The surface this binder covers is a stretch of β-strands, a neighbouring helix and nearby loops on an HMA domain-containing protein from Actinomycetota. The binder is an antibody Fv. All structures and binding outcomes here are computed, and none has been checked by experiment.

Target: MTVVTETLQVSGIRCERCVERLAAALRDHDGLEGANANLMGVVTLSWDDERTDRGHLLDAMSRAGFHEVATAE

Starting binder: VH: QVQLQESGGGLVNLGGSMTLSCVASGFEFIVIDMSWVRQTPEKTLELVAAINPLLNELYYPDTLKGRVTISRDNAKKTLYLQMSSLNFEDTALYYCARPLDLGFELGYWGQGTTVTVSS VL: DIELTQSPPSLPVSLGDQVSISCRSSQSLRYSNGDNNLHWYLQKPGQSPKLVIYKGSNRFSGVPDRFSGSGSGTDFTLKISRVAAEDLGLYFCSQVSFKSGTFGSGTKLEIK

This is the structural model for those sequences.
Amino acid sequence: MTVVTETLQVSGIRCERCVERLAAALRDHDGLEGANANLMGVVTLSWDDERTDRGHLLDAMSRAGFHEVATAE
Amino acid sequence: QVQLQESGGGLVNLGGSMTLSCVASGFEFIVIDMSWVRQTPEKTLELVAAINPLLNELYYPDTLKGRVTISRDNAKKTLYLQMSSLNFEDTALYYCARPLDLGFELGYWGQGTTVTVSS
Amino acid sequence: DIELTQSPPSLPVSLGDQVSISCRSSQSLRYSNGDNNLHWYLQKPGQSPKLVIYKGSNRFSGVPDRFSGSGSGTDFTLKISRVAAEDLGLYFCSQVSFKSGTFGSGTKLEIK
């Protein structure tokens, strides 16, 4: 099991209903080991690189309206 | 500022049950992982339970599965730990904790509530 | 399960000493992205544990620069270059993730 952890900025997380949509987008995603988020739009993902990858996770979030954005750093 | 306050500890009989509470403030409770960690009289730290709200996933050590339950009430911003079939090894100081913002390492801890199991 | 072996169990010191605490993991804690999932805590008497070092070598906010963490994979070290009175207490190494959590057995840093 090869676990990768990445923190990224996403658009669209502004309220409790946004959190519910994000949770629904990520729930039951095969290979996703964990996720944290805040209302500033910062999301931390941890996944099994043998079962999923960054692209599939970003696609899942994008279908729910959450898109990766560039950080100022 | 992050504040975590545990309560519900006390004296409990061998084989009994009890529920601990942790009231949280100063952060977005609905999105942040929460954990219960206990410290035995020998000062050993043990993860007792964790909950990931985004994935709706629960964690328990194998040695505790079946007799502990972690849960949360978002309206009250309160984390719970229910324990049953208590034995002497459950005597400990129970902390509620959460990770650093966007990490998994436990950066914020409450002051703890003591559980003492007696015969 | 991941075991963390911490040594020594007790470290009697004089103020101003340089000390090192070791933590060895039964499995590599280095993830494929290069992060080390090993953290260090200090618990002062009567207090809850406080994070000192995270991900092997990063000082937590407010931690003096006399604290440093090093190591990778299975072997990790916490150093304190000039021990102060406020550094005394119990030190724990730890690995914690979404689905796992282990703490070392602790090292008591105390005055000789």

Binder residues are marked HC (heavy chain) or LC (light chain), and unmarked residues are the target's. Numbering runs sequentially along each chain. Each round makes its swaps on the running best and is compared with it.

The starting design has no reliable placement on the target, so its residues have no known partners. What does HC p.Ile30Ala/LC p.Asn33Arg, in CDR-H1 and CDR-L1, do?

Prediction: Binding is weaker, and the start remains the running best. The placement is still uncertain, so contacts cannot explain the drop.

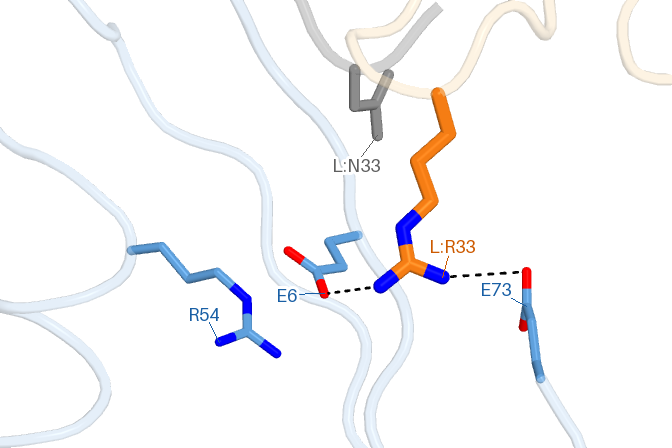
LC p.Asn33Arg near target Glu6, Arg54 and Glu73, with the old binder overlaid on the new pose, the old side chain gray, the new one orange and the target blue. Dashes in these pictures mark polar contacts in a single prediction; a bond that most other predictions lack is treated as absent in the text.

What if that same unplaced isoleucine becomes aromatic, with HC p.Ile30Phe?

Prediction: Binding is about the same. The ring alone does not settle the binder on the target, and the swap is dropped.

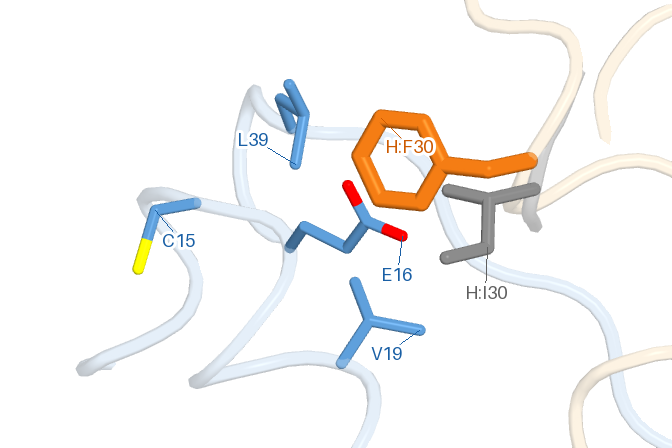
HC p.Ile30Phe with target Cys15, Glu16, Val19 and Leu39.

Two acidic residues in CDR-H1 and CDR-H2 also lack defined partners. How does HC p.Asp33Ser/p.Glu57Lys fare?

Prediction: Binding is far stronger, and this becomes the running best. The binder now has a defined position, with the backbone of HC Ser33 hydrogen-bonding to Asn36 and HC Lys57 grazing Leu32 and Glu33. Shedding negative charge may help near the acidic Glu33, though the two swaps cannot be credited separately.

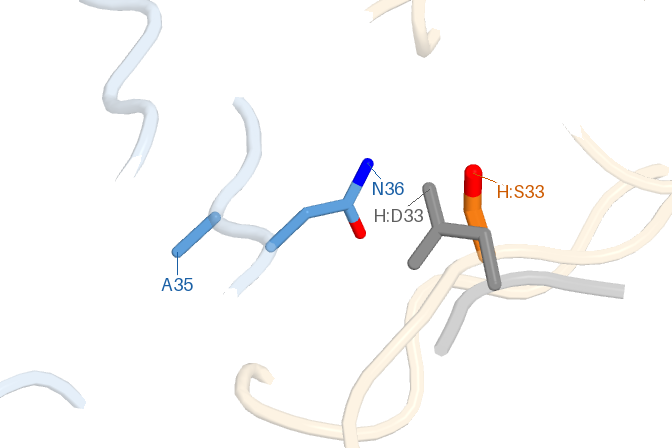
HC p.Asp33Ser with target Ala35 and Asn36.

HC Lys57 only brushes Leu32 and Glu33. What happens with HC p.Lys57Trp?

Prediction: Binding is far weaker, and the lysine stays. The binder loses its defined placement altogether. A flexible, positive side chain probably suits this spot better than a bulky ring.

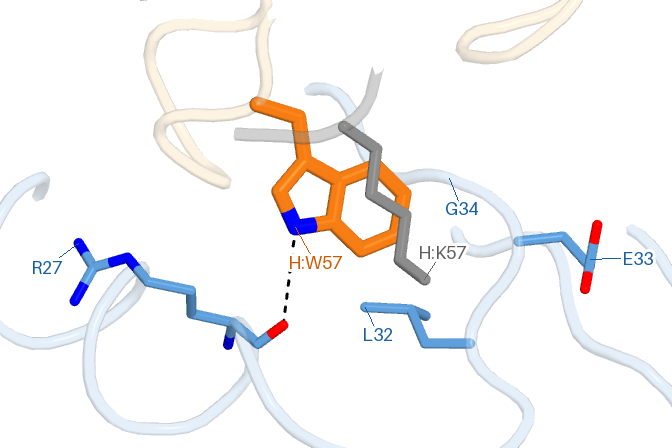
HC p.Lys57Trp with target Arg27, Leu32, Glu33 and Gly34.

In CDR-L3, LC Lys99 rests against Glu33 and forms a salt bridge with it. What comes of LC p.Lys99His?

Prediction: There is little change in binding, so the swap is not kept. Histidine lies against Met1 and Glu33 without the salt bridge, while HC Leu102 and LC Asn33 gain hydrogen bonds. The charge pair seems dispensable, or is offset by these gains.

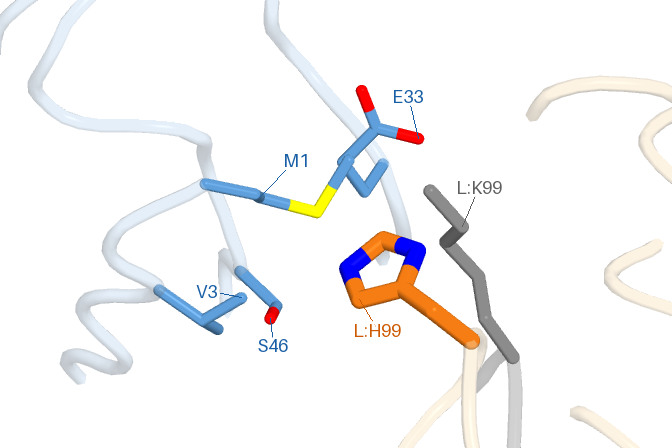
LC p.Lys99His with target Met1, Val3, Glu33 and Ser46.

HC Val31 touches Val19 on the helix and Ala37 on a strand, and shares a backbone-to-backbone hydrogen bond with Ala37. What does trimming it with HC p.Val31Ala do?

Prediction: Binding becomes far stronger, giving a new running best. Alanine leaves Val19 but keeps both interactions with Ala37. HC Glu28 now reaches Asn38 and bonds to the backbone of Leu39, and the backbone of HC Leu102 bonds to Thr44. The smaller side chain probably lets CDR-H1 seat more closely along the strand.

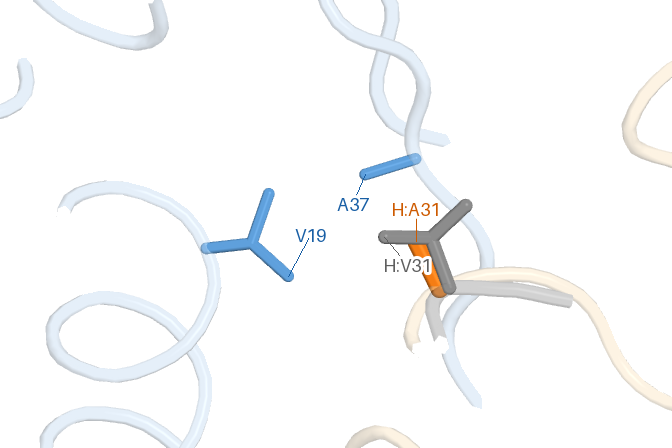
HC p.Val31Ala with target Val19 and Ala37.

In this design, HC Lys57 hydrogen-bonds to the backbone of Leu32, and LC Asn33 to that of Thr5. How about HC p.Lys57Gly/LC p.Asn33Ile?

Prediction: Far weaker binding rules the pair out. Glycine makes no lasting contact, isoleucine just skims Val4, and HC Asn52 and HC Leu54 lose bonds to Asn36 and Arg27. Neither new side chain can hydrogen-bond, which plausibly loosens the interface, though either swap could be mainly responsible.

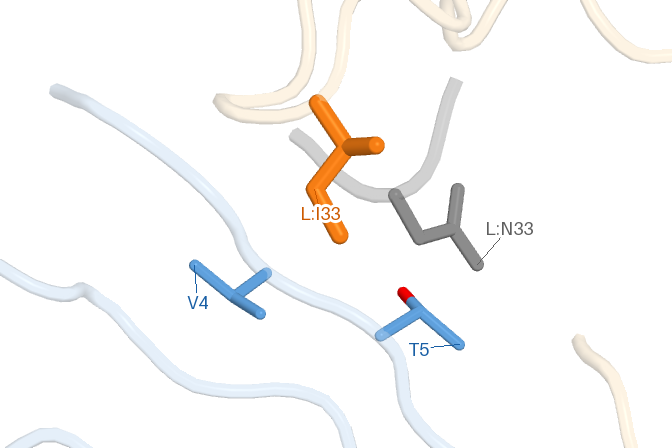
LC p.Asn33Ile with target Val4 and Thr5.

HC Ile30 lies against Glu16 and Val19. HC Leu54 contacts Ala23, Ala35 and Asn36, and its backbone bonds to Arg27. What follows from HC p.Ile30Phe/p.Leu54Ile?

Prediction: Binding is stronger, and both swaps join the running best. Each keeps its old contacts, with phenylalanine adding Leu39 and isoleucine adding Val19 and Ala37. Together they appear to cover the hydrophobic patch between helix and strand more fully. The ring made no difference earlier, but that binder had no settled position.

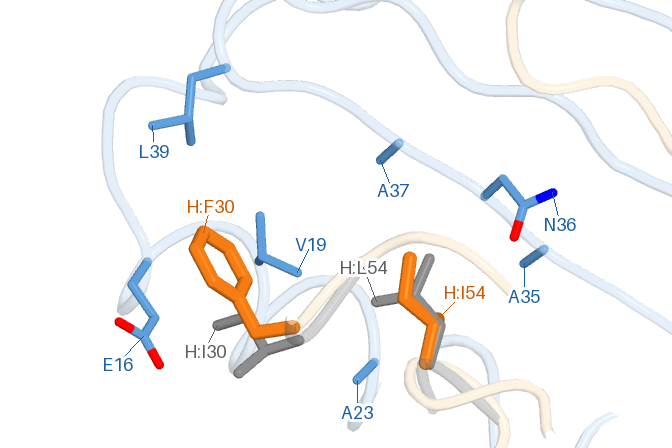
HC p.Ile30Phe/p.Leu54Ile with target Glu16, Val19, Ala23, Ala35, Asn36, Ala37 and Leu39.

With HC Phe30 on Glu16, Val19 and Leu39, and HC Ile54 bridging helix and strand, what does HC p.Phe30Glu/p.Ile54Leu bring?

Prediction: This time binding is weaker, and the pair is discarded. Glutamate puts a negative charge close to Glu16, and leucine gives up Val19 and Ala37. Repulsion and thinner hydrophobic cover are both likely costs.

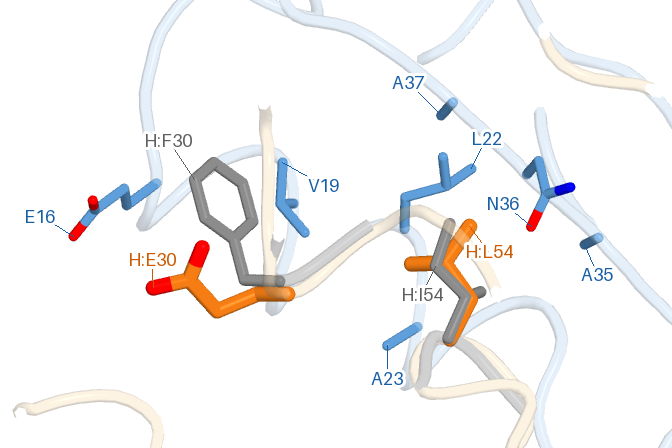
HC p.Phe30Glu/p.Ile54Leu with target Glu16, Val19, Leu22, Ala23, Ala35, Asn36 and Ala37.

LC Tyr31, in CDR-L1, leans on Val3 and Thr5. What is the effect of LC p.Tyr31Arg?

Prediction: Binding is essentially unchanged, and the tyrosine stays. Arginine makes only glancing contact with Thr5, suggesting that the ring's contacts contribute little.

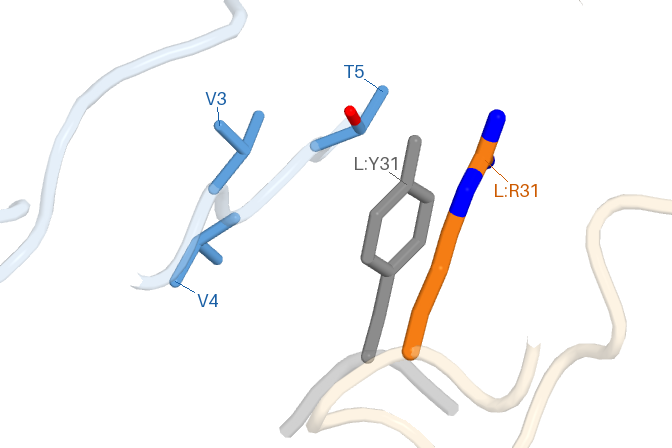
LC p.Tyr31Arg with target Val3, Val4 and Thr5.

HC Ile32 grazes Asn36 and Ala37, while HC Ser33 bonds to Asn36 through both backbone and side chain. Where does HC p.Ile32Thr/p.Ser33His lead?

Prediction: It leads to far weaker binding and is set aside. Threonine still brushes Asn36, but histidine keeps only the backbone bond. HC Ala31 loses Ala37, and HC Glu28 loses its bond to Leu39. The ring may push CDR-H1 off the strand, although the threonine could contribute too.

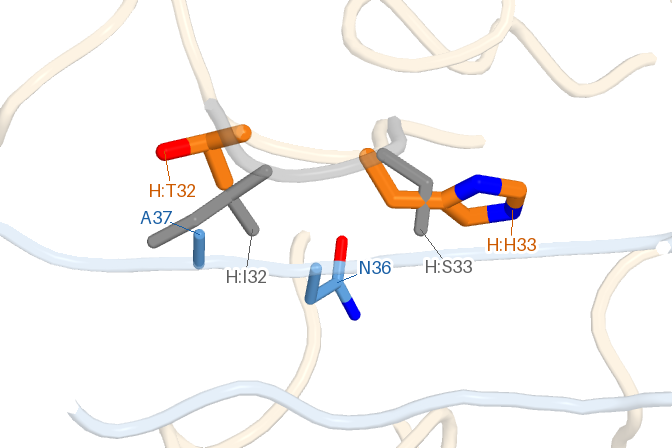
HC p.Ile32Thr/p.Ser33His with target Asn36 and Ala37.

LC Gln27 and LC Ser28 both make faint contact with Met1. What does LC p.Gln27Gly/p.Ser28Thr change?

Prediction: Binding stays much as it was, as does the running best. Neither new residue holds a contact, and LC Lys99 picks up Met1. These positions appear peripheral.

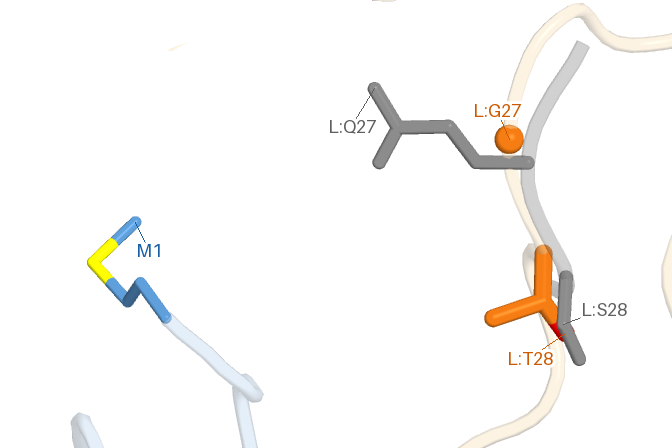
LC p.Gln27Gly/p.Ser28Thr with target Met1.

In CDR-H3, HC Leu102 nestles against Asn36, Ala37, Asn38 and Val42, with its backbone bonded to Asn36 and Thr44. HC Ile32 lightly touches Asn36 and Ala37. How does HC p.Ile32Gly/p.Leu102Phe turn out?

Prediction: Binding is far weaker, so neither is kept. Glycine still skims the same residues, but phenylalanine trades the leucine's contacts for a backbone bond to Thr7, and HC Gly103 loses its bond to Asn36. The ring may not fit the leucine's niche, and glycine may also make CDR-H1 too flexible.

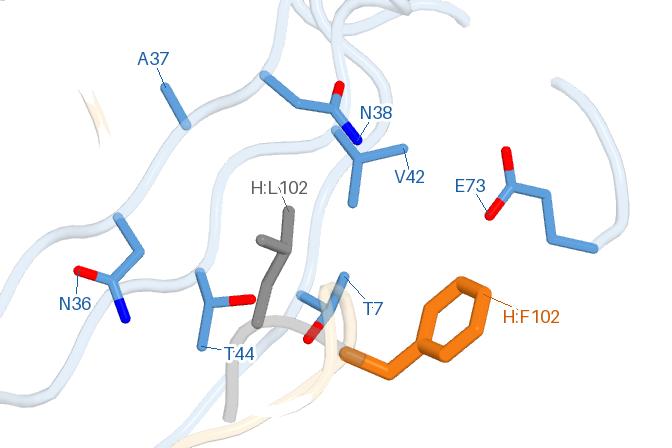
HC p.Leu102Phe with target Thr7, Asn36, Ala37, Asn38, Val42, Thr44 and Glu73.

HC Ile54 spans Val19, Ala23 and Ala35 to Ala37, with its backbone bonded to Arg27. What if HC p.Ile54Gly removes the side chain?

Prediction: The result is far weaker binding, and the isoleucine stays. The binder no longer has a dependable placement. Since leucine also held a pose, a sizeable aliphatic group here seems to anchor the interface.

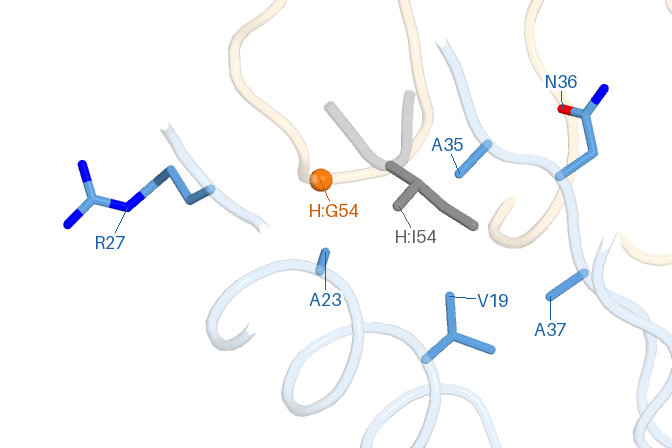
HC p.Ile54Gly with target Val19, Ala23, Arg27, Ala35, Asn36 and Ala37.

HC Ser33 offers both its hydroxyl and its backbone to Asn36. What does HC p.Ser33Leu do alone?

Prediction: Binding is far weaker, and serine is retained. Leucine keeps only the backbone bond, and HC Asn52 and HC Leu102 lose their own bonds to Asn36. Taken with the aspartate and histidine designs, this suggests that the site needs a small, uncharged polar residue.

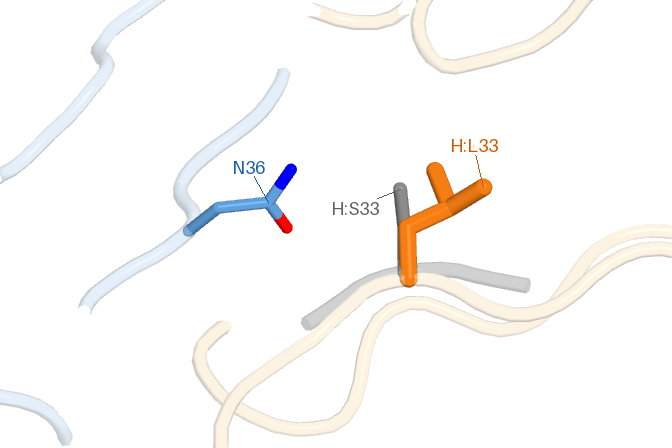
HC p.Ser33Leu with target Asn36.

HC Glu28 touches Asn38 and Leu39 and bonds to the latter's backbone. HC Asn52 hydrogen-bonds to Asn36 and the backbone of Ala35. What about HC p.Glu28Phe/p.Asn52His?

Prediction: Binding weakens, and the pair is dropped. Phenylalanine spreads onto Cys15, Glu16 and Val19, but HC Phe30 and HC Ile54 lose Val19, and histidine finds no stable partner. The new ring may displace existing contacts, while the asparagine's bonds go unreplaced.

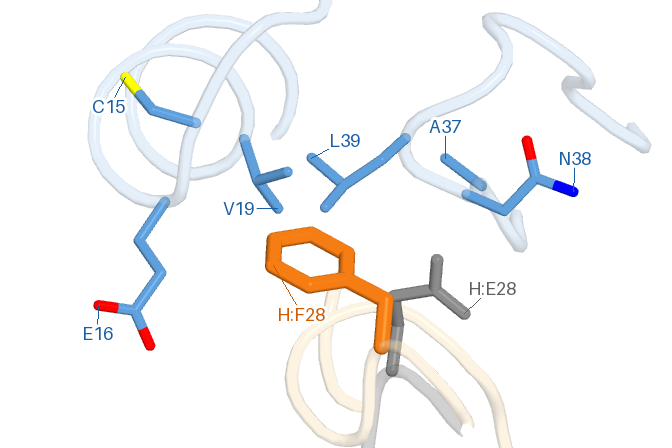
HC p.Glu28Phe with target Cys15, Glu16, Val19, Ala37, Asn38 and Leu39.

HC Glu28 again sits by Asn38 and Leu39, and LC Tyr31 by Val3 and Thr5. What results from HC p.Glu28Pro/LC p.Tyr31Arg?

Prediction: Binding is roughly level, and the running best stands. Proline touches only Leu39, and arginine has no persistent contact. As the arginine alone also changed little, the glutamate's hydrogen bond appears optional.

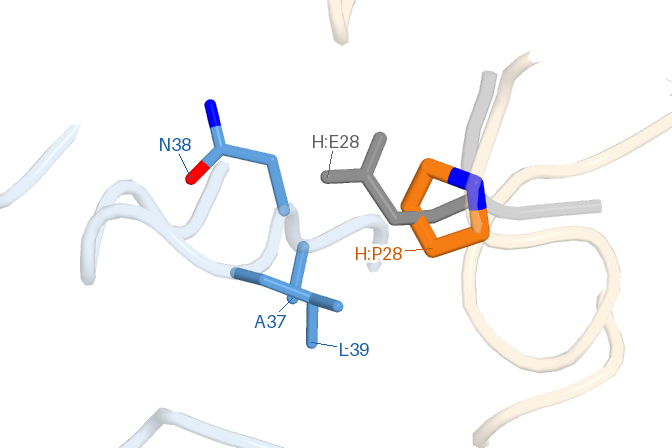
HC p.Glu28Pro with target Ala37, Asn38 and Leu39.

HC Phe104 lies over Gly34 and Ser46, and LC Phe98 against Glu33. What does HC p.Phe104Leu/LC p.Phe98Tyr produce?

Prediction: No real shift in binding appears, so the swaps are not adopted. Leucine falls out of contact, while tyrosine keeps Glu33, takes over Gly34 and Ser46, and hydrogen-bonds to Asn36. One ring seems to stand in for the other.

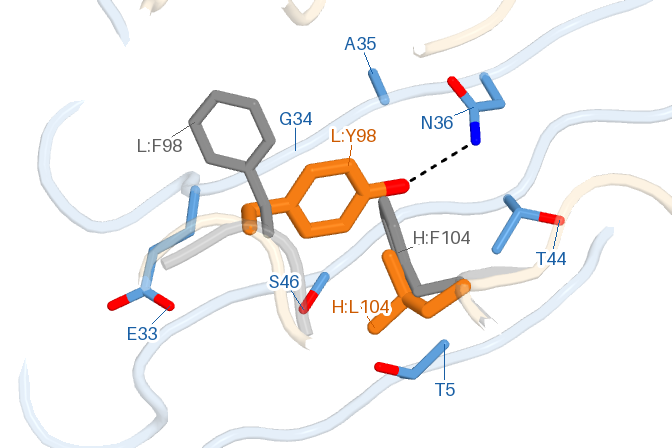
HC p.Phe104Leu/LC p.Phe98Tyr with target Thr5, Glu33, Gly34, Ala35, Asn36, Thr44 and Ser46.

The best design overall carries HC p.Ile30Phe/p.Val31Ala/p.Asp33Ser/p.Leu54Ile/p.Glu57Lys with an unchanged light chain. Its modelled interface is well defined, and its predicted binding is far stronger than at the start.

Final binder: VH: QVQLQESGGGLVNLGGSMTLSCVASGFEFFAISMSWVRQTPEKTLELVAAINPILNKLYYPDTLKGRVTISRDNAKKTLYLQMSSLNFEDTALYYCARPLDLGFELGYWGQGTTVTVSS VL: DIELTQSPPSLPVSLGDQVSISCRSSQSLRYSNGDNNLHWYLQKPGQSPKLVIYKGSNRFSGVPDRFSGSGSGTDFTLKISRVAAEDLGLYFCSQVSFKSGTFGSGTKLEIK

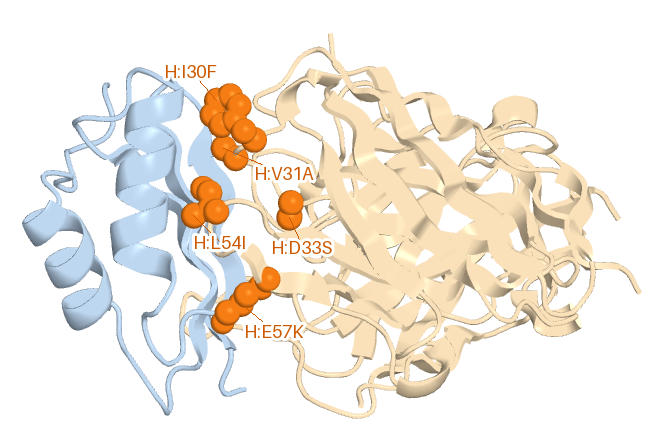
The whole final complex, with the target pale blue, the binder pale orange and the side chains that differ from the start as orange spheres.

For this target, the predictions favor a close fit along the strand from Ala35 to Ala37. Alanine at HC 31 pairs with the backbone of Ala37, while serine at HC 33, asparagine at HC 52 and the backbones of HC Leu102 and HC Gly103 hydrogen-bond to Asn36. Beside the strand, they favor hydrophobic cover, with isoleucine at HC 54 over Val19 and Ala23, phenylalanine at HC 30 reaching Leu39, and leucine at HC 102 against Val42. Lysine suits HC 57, near Leu32 and Glu33. HC 28 and the light-chain positions 27, 28, 31 and 99 look more forgiving.

The clearest things to avoid, by these predictions, are extra bulk at HC 31 or 33, tryptophan at HC 57 and glycine at HC 54. Paired swaps also argue, less firmly, against an acid facing Glu16, phenylalanine at HC 102, and giving up the side-chain hydrogen bonds of HC Asn52, HC Lys57 or LC Asn33.